Designing a minibinder against a Pocilloporidae deaminase domain

A site built from a helix and its neighbouring loops poses a mixed chemical problem: a binder has to cover nonpolar side chains without stripping water from polar groups that then find no partner. The target here is a CMP/dCMP-type deaminase domain-containing protein from Pocilloporidae, and the binder is a three-helix protein of 81 residues. Every structure and binding effect described here is a computational prediction, not a measurement.

Target sequence: MSTYAPTKEEKERFMSRAIELSAEGAFKGHGGPYGAVVVKNGKIVGEGYNRVLVDCDPSAHGEVVAIRNAGKNLGTFELTGCSLYTNFEPCPMCGATIWWSKLDRVYYAQPVKGSTVHHEENQAQVLNFVVTPIDKRSIPGDRLRVKQGRHLTSLKNI

Starting binder: QRREQRLAKAFQLRSRIFAIIMLLEFKKRKGKNDESIDKKLEKAEKMYEELVKQAPEIAKNTSSVEELYKLVRELYKELEQ

Co-folded model of the target and the binder:
């Protein structure tokens, strides 16, 4: 397929758009100051900014929204050949969404380290939560065993 | 309820100023050393620090934040052309 590689100027243009989206969402009061774009072959195929407040959706981070929109626009949940540009380093939730999306690369402008104490503590808390065994988390998970294997009973009778 | 409204407003103002700082930093990276951008950035950074420090009391300078945003948006429009 295409051998597209962004120039320095293209990378800056896509990041500028992500930053502009972050400002748009923050000034509209839709969510925090976070924006992102998904790019394929030099074209923006999905945009997003944080909509946590306006949509009442704790998962509606700029990266998640941009990935959702790119998937809809491309008709696929796998975004191979795409790159994500985001104004702030993705949190662990967005990192997992990026993993499932199969994006080729992520560019971010502001790292979490050195940003603010609030950002550093919040990301550390989320990361610690997700790596803790599910039955020991502060919001614990319990396995519900469900019966399956009607087919296995049939095999025994053969 | 009134404290929650002030905290929500504080969050929105802090978010807006952070976005202004990001716009200014990116504009500065792409342009010459511009004293006007540096002064706006210094102002925005001071506002951000004040808002983080005094979250319940920060609503006093809402008009200053909106003025700064208008100036930054005008500067940023040049990047879109």
């Amino acid at each position: 397929m295409s051998t597209y590689a962004p120039t320095k100027e293209e990378k800056e243009r896509f990041m500028s758009r992500a930053i502009e989206l972050s400002a748009e969402g923050a000034f509209k009061g839709h969510g925090g100051p976070y924006g992102a774009v998904v790019v394929k072959n030099g074209k923006i195929v999905g945009e997003g900014y944080n909509r946590v407040l306006v949509d009442c959706d704790p998962s509606a981070h700029g990266e998640v929204v941009a990935i959702r929109n790119a998937g809809k626009n491309l008709g696929t949940f796998e975004l191979t050949g795409c790159s994500l540009y985001t104004n702030f380093e993705p949190c662990p939730m967005c990192g997992a969404t990026i993993w499932w999306s199969k994006l080729d690369r992520v560019y971010y402008a502001q790292p979490v380290k050195g940003s603010t104490v609030h950002h550093e503590e919040n990301q550390a808390q989320v990361l610690n939560f997700v790596v803790t065994p599910i039955d020991k988390r502060s919001i614990p998970g319990d396995r519900l065993r469900v019966k399956q294997g009607r087919h296995l009973t049939s095999l025994k009778n053969i | 309820q009134r404290r929650e409204q002030r905290l929500a407003k504080a969050f929105q103002l802090r978010s807006r100023i952070f976005a202004i700082i990001m716009l200014l930093e990116f504009k500065k990276r792409k342009g010459k050393n511009d004293e006007s951008i540096d002064k706006k950035l210094e102002k925005a950074e001071k506002m951000y620090e004040e808002l983080v420090k005094q979250a319940p009391e920060i609503a006093k300078n809402t008009s200053s934040v909106e003025e700064l945003y208008k100036l930054v948006r005008e500067l940023y429009k040049e990047l879109e052309q």

Target residues are always marked as such, and all others belong to the binder. Each design is built on the running best and compared with it.

The first design puts lysine in place of Ala8, which has no stable contact, and glutamine in place of Met22, which rests against target Asn87 and Gln110. Carrying these replacements, the modelled complex appears more stable than the starting one. Gln22 lies against target Ile19 and hydrogen-bonds to both the backbone and side chain of target Asn87, while Lys8 grazes target Leu53. Elsewhere, Gln12 gains a hydrogen bond to the backbone of target Gly29. An amide probably satisfies polar groups that methionine only covers, though the two replacements are not tested separately. Both are carried forward.

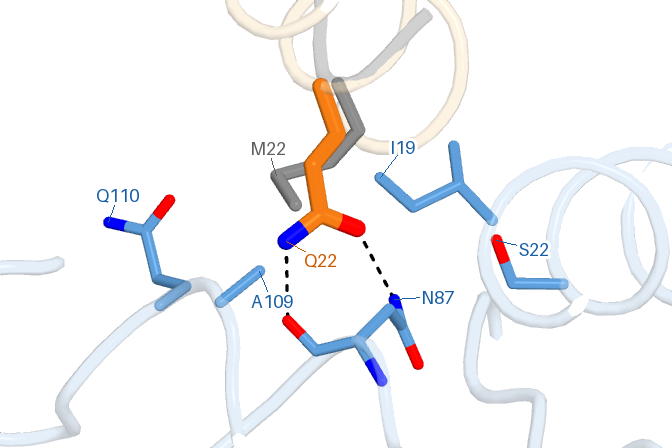
Glutamine (orange) in place of Met22 (gray), with target residues including Ile19, Asn87 and Gln110 in blue. These views use one predicted model apiece and draw its polar contacts as dashes; only those that persist from model to model count as bonds in the text.

The second design has tyrosine in place of both Phe11 and Phe26, asparagine in place of Gln22 and arginine in place of Lys30. Phe11 touches target Gly32 and Leu53, Gln22 bonds to target Asn87, Phe26 covers target Glu12, Met15, Ser16 and Ile19, and Lys30 brushes target Glu12. The variant's predicted engagement with the target fades. Tyr11 and Tyr26 form hydrogen bonds to the target backbone and Arg30 makes a salt bridge with target Glu12, but Asn22 no longer bonds to target Asn87. Being a carbon shorter than glutamine may cost more than the new polar contacts repay.

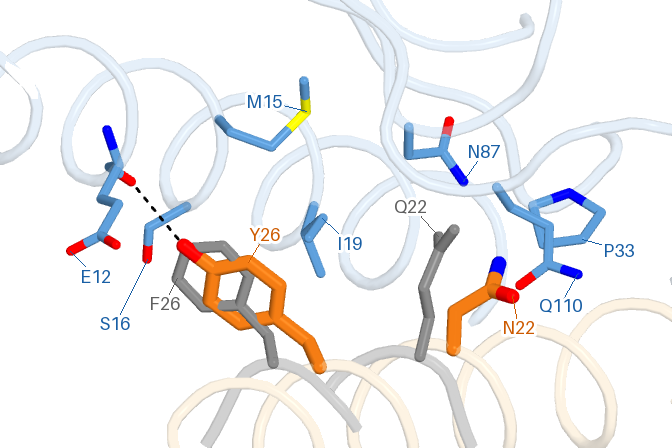
Tyrosine in place of Phe26 and asparagine in place of Gln22, near target Glu12, Ile19 and Asn87.

Next come isoleucine in place of Ser15, valine in place of Arg16, phenylalanine in place of Leu23 and lysine in place of Tyr76. Ser15 sits against target Gly32 and Pro33, Arg16 bonds to the backbone of target Ala26 and Phe27, Leu23 touches target Ile19, and Tyr76 leans on target Phe27. What this variant does to predicted binding is reduce it sharply. No reliable bound arrangement emerges, so crowding at position 15 and the loss of arginine's hydrogen bonds are only plausible causes.

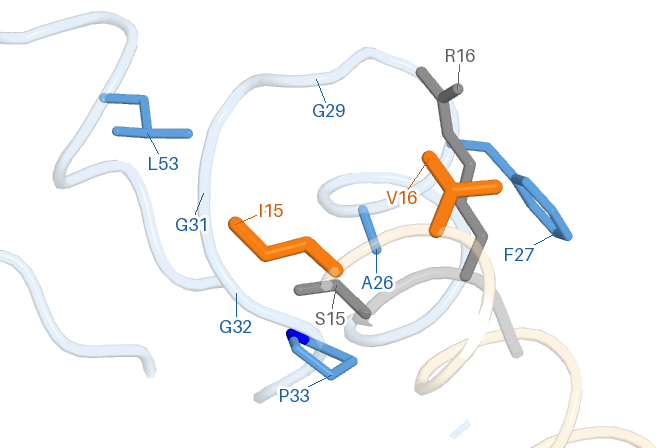
Isoleucine in place of Ser15 and valine in place of Arg16, near target Ala26, Phe27, Gly32 and Pro33.

The fourth design uses glutamine in place of Lys8, methionine in place of both Ser15 and Phe26, and glutamate in place of Gln22. Lys8 grazes target Leu53, while Ser15, Gln22 and Phe26 meet the target around Pro33, Asn87 and Met15 respectively. Here is what the set does to this binder: it greatly lowers computed affinity. The binder cannot be placed with confidence. Among the possible reasons, charged glutamate cannot donate a hydrogen bond as glutamine does and is costly to bury.

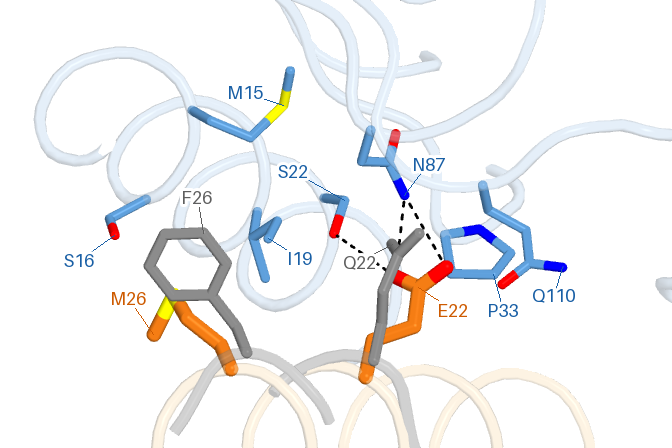
Glutamate in place of Gln22 and methionine in place of Phe26, near target Met15, Ile19 and Asn87.

Another design has tyrosine in place of Ser15, tryptophan in place of Ala19, phenylalanine in place of Gln22 and glutamine in place of Val52. The old residues contact, in that order, target Pro33, Ala23, Asn87 and, faintly, His118. Checked in silico, it looks like a major downgrade. Its position on the target is uncertain, but three aromatic rings on a closely fitting helix face probably need more room than the site offers.

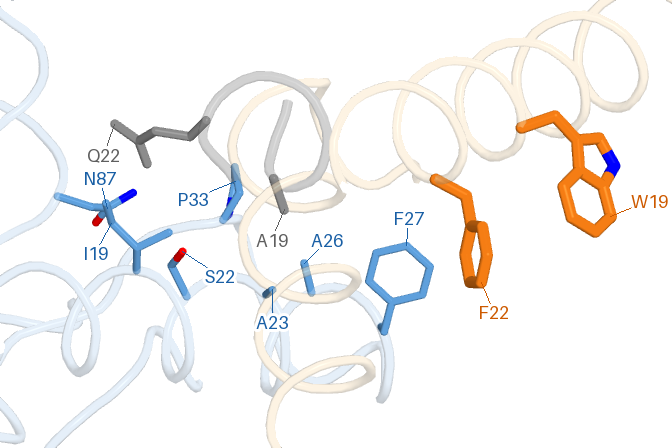
Phenylalanine in place of Gln22 and tryptophan in place of Ala19, overlaid on the earlier design's pose near target Ala23, Pro33 and Asn87.

The sixth design combines asparagine in place of Gln12, glutamine in place of Phe18, isoleucine in place of Phe26 and leucine in place of Arg29. Gln12 bonds to target Gly29, Phe18 nestles among target Pro33, Phe88, Gln110 and His119, Phe26 lies along the target helix, and Arg29 skims target Ala109. The result is predicted to be a looser binder than the running best. Gln18 keeps only target Pro33, Ile26 keeps only target Ile19, Asn12 bonds to the backbone of target Ala26, and Leu29 has no lasting partner. The binder shifts, and Arg16 and Gln22 lose hydrogen bonds to the target backbone, suggesting that the rings help seat the helix.

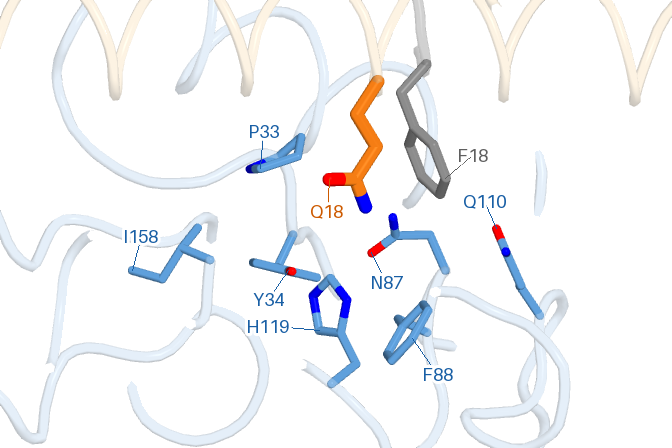
Glutamine in place of Phe18, among target Pro33, Phe88, Gln110 and His119.

The seventh design puts aspartate in place of Phe18, the ring beside target Pro33 and Phe88, and tyrosine in place of Leu23, which touches target Ile19. With this pair, the modelled complex appears far less stable than the running best. No dependable geometry is found. A small charged group is likely a poor substitute for a ring among nonpolar neighbours, and the bulkier tyrosine may also contribute.

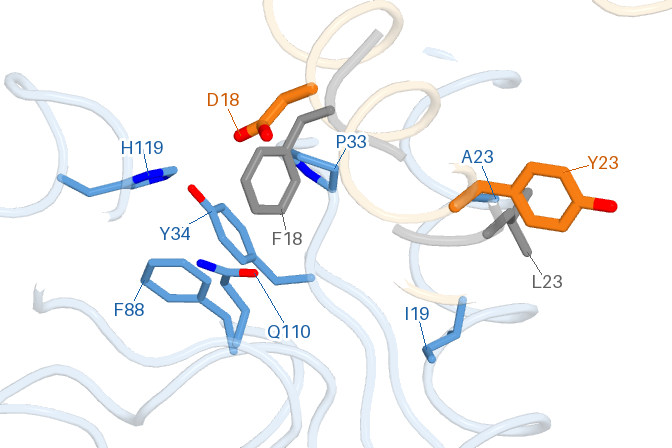
Aspartate in place of Phe18 and tyrosine in place of Leu23, near target Ile19, Pro33 and Phe88.

Then come isoleucine in place of Phe11, asparagine in place of Gln12, phenylalanine in place of Arg16 and alanine in place of Tyr48. Phe11 rests on target Gly32 and Leu53 and Tyr48 on target Thr116, while Gln12 and Arg16 bond to the target backbone around the end of its helix. Engagement with the target is expected to fade steeply. The new contacts cannot be read reliably, but phenylalanine's side chain cannot reproduce arginine's hydrogen bonds, which may be part of the cause.

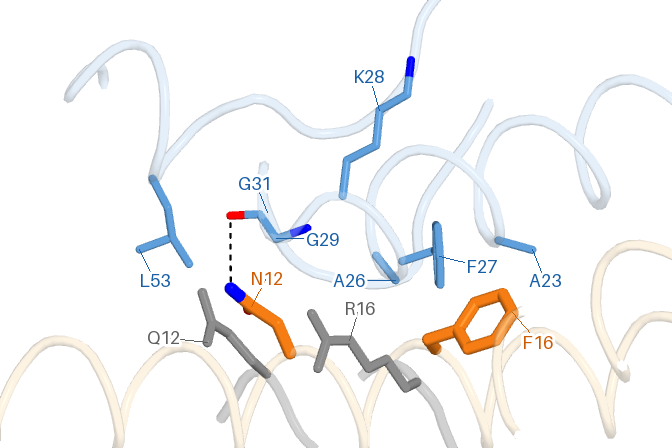
Phenylalanine in place of Arg16 and asparagine in place of Gln12, near target Ala26, Phe27 and Gly29.

The ninth design has serine in place of Arg14, isoleucine in place of Ser15, methionine in place of Arg16 and leucine in place of Tyr76. Arg14 just reaches target His118, Ser15 adjoins target Gly32 and Pro33, and both Arg16 and Tyr76 engage target Phe27. The computed effect on binding, relative to the running best, is a large reduction. The binding mode is unresolved. As in the third design, a branched residue at 15 accompanies the loss of Arg16, and either could be responsible.

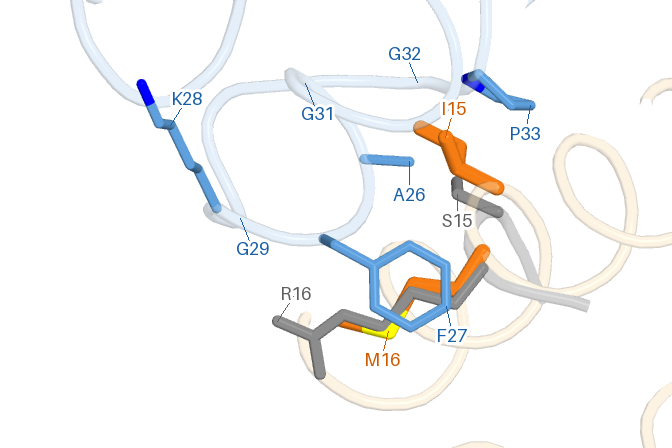
Isoleucine in place of Ser15 and methionine in place of Arg16, overlaid on the earlier design's pose near target Phe27, Gly32 and Pro33.

The tenth design puts aspartate in place of Ser15, beside target Gly32 and Pro33, and histidine in place of Arg73, which has no regular partner on the target. This pair raises predicted affinity greatly. Asp15 stays against target Pro33, His73 joins the residues around target Phe27, and Leu23 gains contact with target Glu20. Meanwhile Phe11 loses its packing and Gln12 its hydrogen bond. Fuller enclosure of the target's aromatic ring may help, but the contacts show no clear benefit from aspartate's charge, and neither replacement can take sole credit. Both enter the running best.

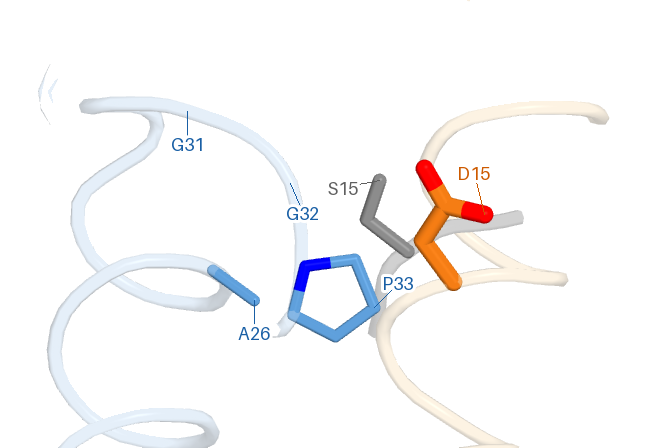
Aspartate in place of Ser15, near target Ala26, Gly31, Gly32 and Pro33.

The next design has glutamine in place of Lys32, histidine in place of Tyr48, and isoleucine in place of both Leu71 and Leu79. Of these, only Tyr48 reaches the target, now just brushing its Thr116. In the computed comparison, it looks like an upgrade. None of the new residues holds a contact with the target, so the interface does not explain the gain. All four are carried forward.

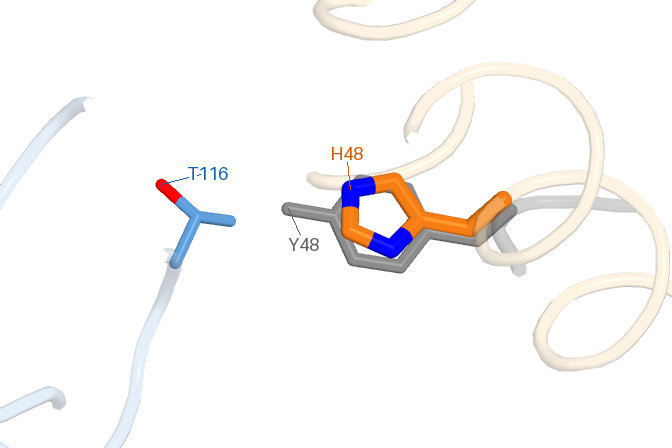
Histidine in place of Tyr48, with target Thr116.

The twelfth design uses histidine in place of Arg29, which by now forms a salt bridge with target Glu12, and alanine in place of Val72, which lies against target Phe27. The resulting binder is modelled as holding the target more loosely than the running best. His29 touches target Glu12 without the salt bridge, Phe26 also reaches that glutamate, and Ala72 still meets target Phe27. Both the lost charge pair and thinner coverage of the ring could matter.

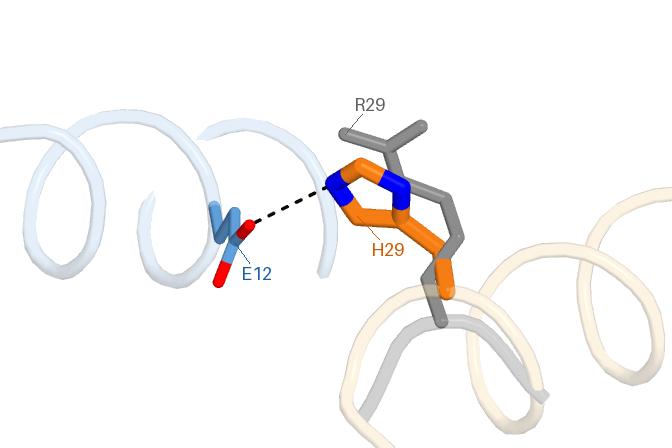
Histidine in place of Arg29, with target Glu12.

Another design pairs proline in place of Gln1, which is off the interface, with alanine in place of Val72, the neighbour of target Phe27. Carrying these, the predicted complex appears less stable than the running best. Pro1 makes no lasting contact, and Ala72 remains against the ring. Valine's missing methyl groups are the likelier cause, although an effect of proline is not excluded.

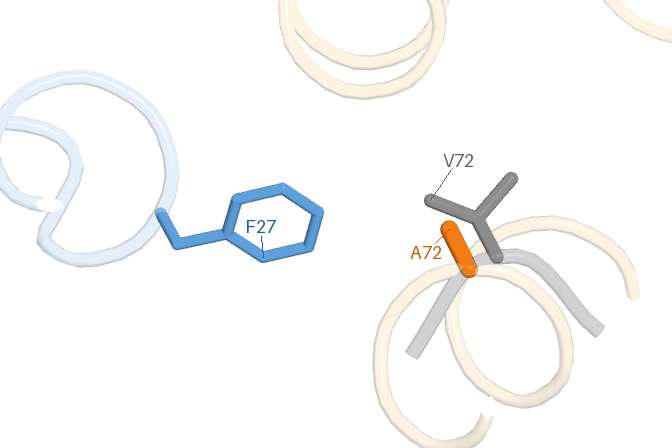
Alanine in place of Val72, with target Phe27.

The fourteenth design has alanine in place of Pro56, in the second helix, and serine in place of Asn61, in a loop. Neither old residue has a stable target contact. Modelled engagement with the target fades sharply. The new residues are also off the interface, and Phe26 even gains contact with target Glu12, so the contacts leave the loss unexplained. A change in how the binder's helices sit together is one possibility.

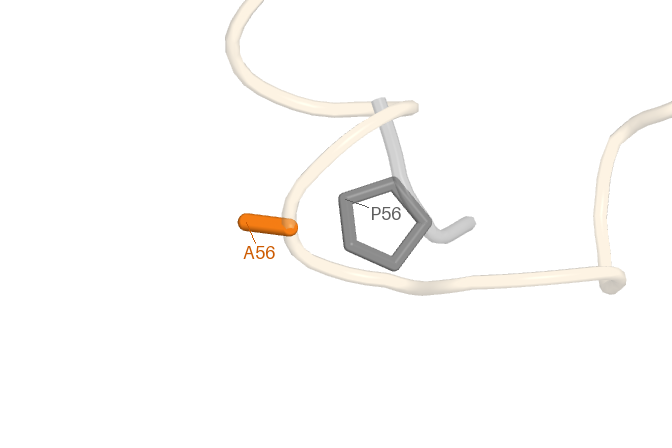
Alanine in place of Pro56, with the earlier binder overlaid on the new pose and no target residue near enough to draw.

Next are serine in place of Gln12, which grazes target Gly29, and phenylalanine in place of Leu23, which spans target Ile19, Glu20 and Ala23. What this variant is predicted to do to binding is reduce it substantially. Ser12 skims target Ala26, and Phe23 retains only target Ile19. Although Gln22 and Phe26 gain some packing, Phe18 loses target Gln110 and Arg29 loses its salt bridge. A rigid ring may fit the target helix less well than leucine and disturb its neighbours.

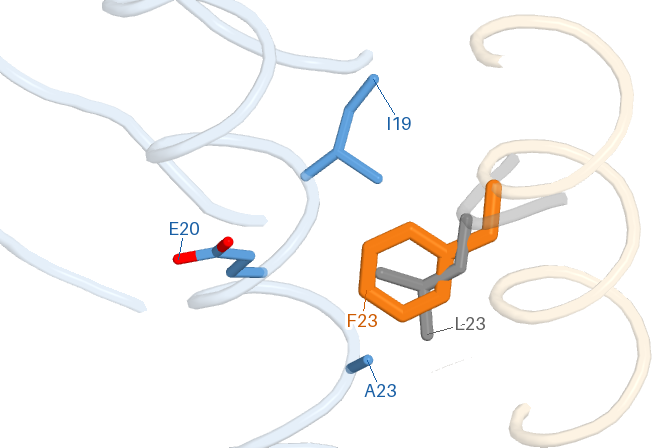
Phenylalanine in place of Leu23, near target Ile19, Glu20 and Ala23.

The sixteenth design puts leucine in place of Gln12, at the edge of target Gly29, and alanine in place of Val72, against target Phe27. Together they lower expected affinity. Leu12 only brushes target Leu53, and Ala72 still touches target Phe27. Every design with Ala72 falls behind, whatever accompanies it, which suggests that valine's bulk is useful.

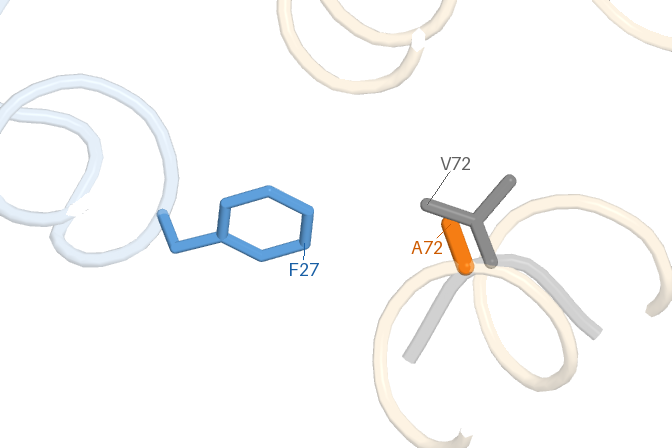
Alanine in place of Val72, beside target Phe27.

The best design overall is the eleventh, predicted to bind far better than the start and with a confidently modelled interface. Its new residues are Lys8, Asp15, Gln22, Gln32, His48, Ile71, His73 and Ile79.

Final binder: QRREQRLKKAFQLRDRIFAIIQLLEFKKRKGQNDESIDKKLEKAEKMHEELVKQAPEIAKNTSSVEELYKIVHELYKEIEQ

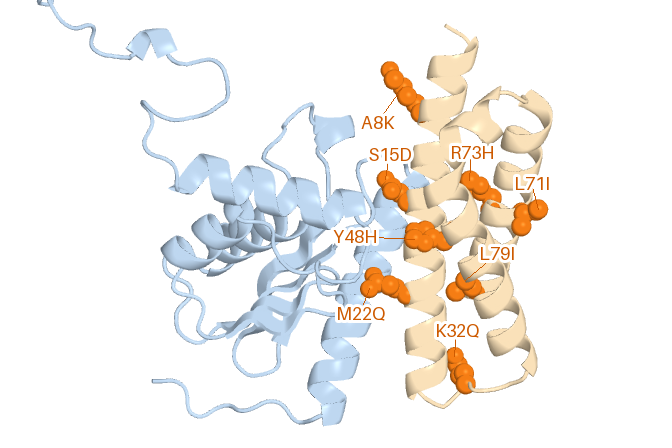
The whole final complex, with the target pale blue, the binder pale orange and side chains that differ from the start as orange spheres.

The predictions favor a first helix with a closely fitted nonpolar face: aromatic Phe18 against target Pro33 and Phe88, small Ala19 against target Ala23, and Leu23 and Phe26 around target Ile19. Target Phe27 is best surrounded, here by Ile20 together with Val72, His73 and Tyr76 from the third helix. The favored polar partners have long side chains, with Gln22 bonding to target Asn87, Arg16 to the backbone of target Ala26, and Arg29 pairing with target Glu12. Position 15, beside target Pro33, appears to suit a short polar residue, aspartate in the best design.

The predictions disfavor designs with bulky residues at 15 or 19, aromatics at 23, polar residues at 18, alanine at 72, or substitutes for Arg16 and Gln22. They also caution against replacing Pro56 and Asn61 together, although neither contacts the target. Because the replacements come in groups, each single-position preference remains an inference.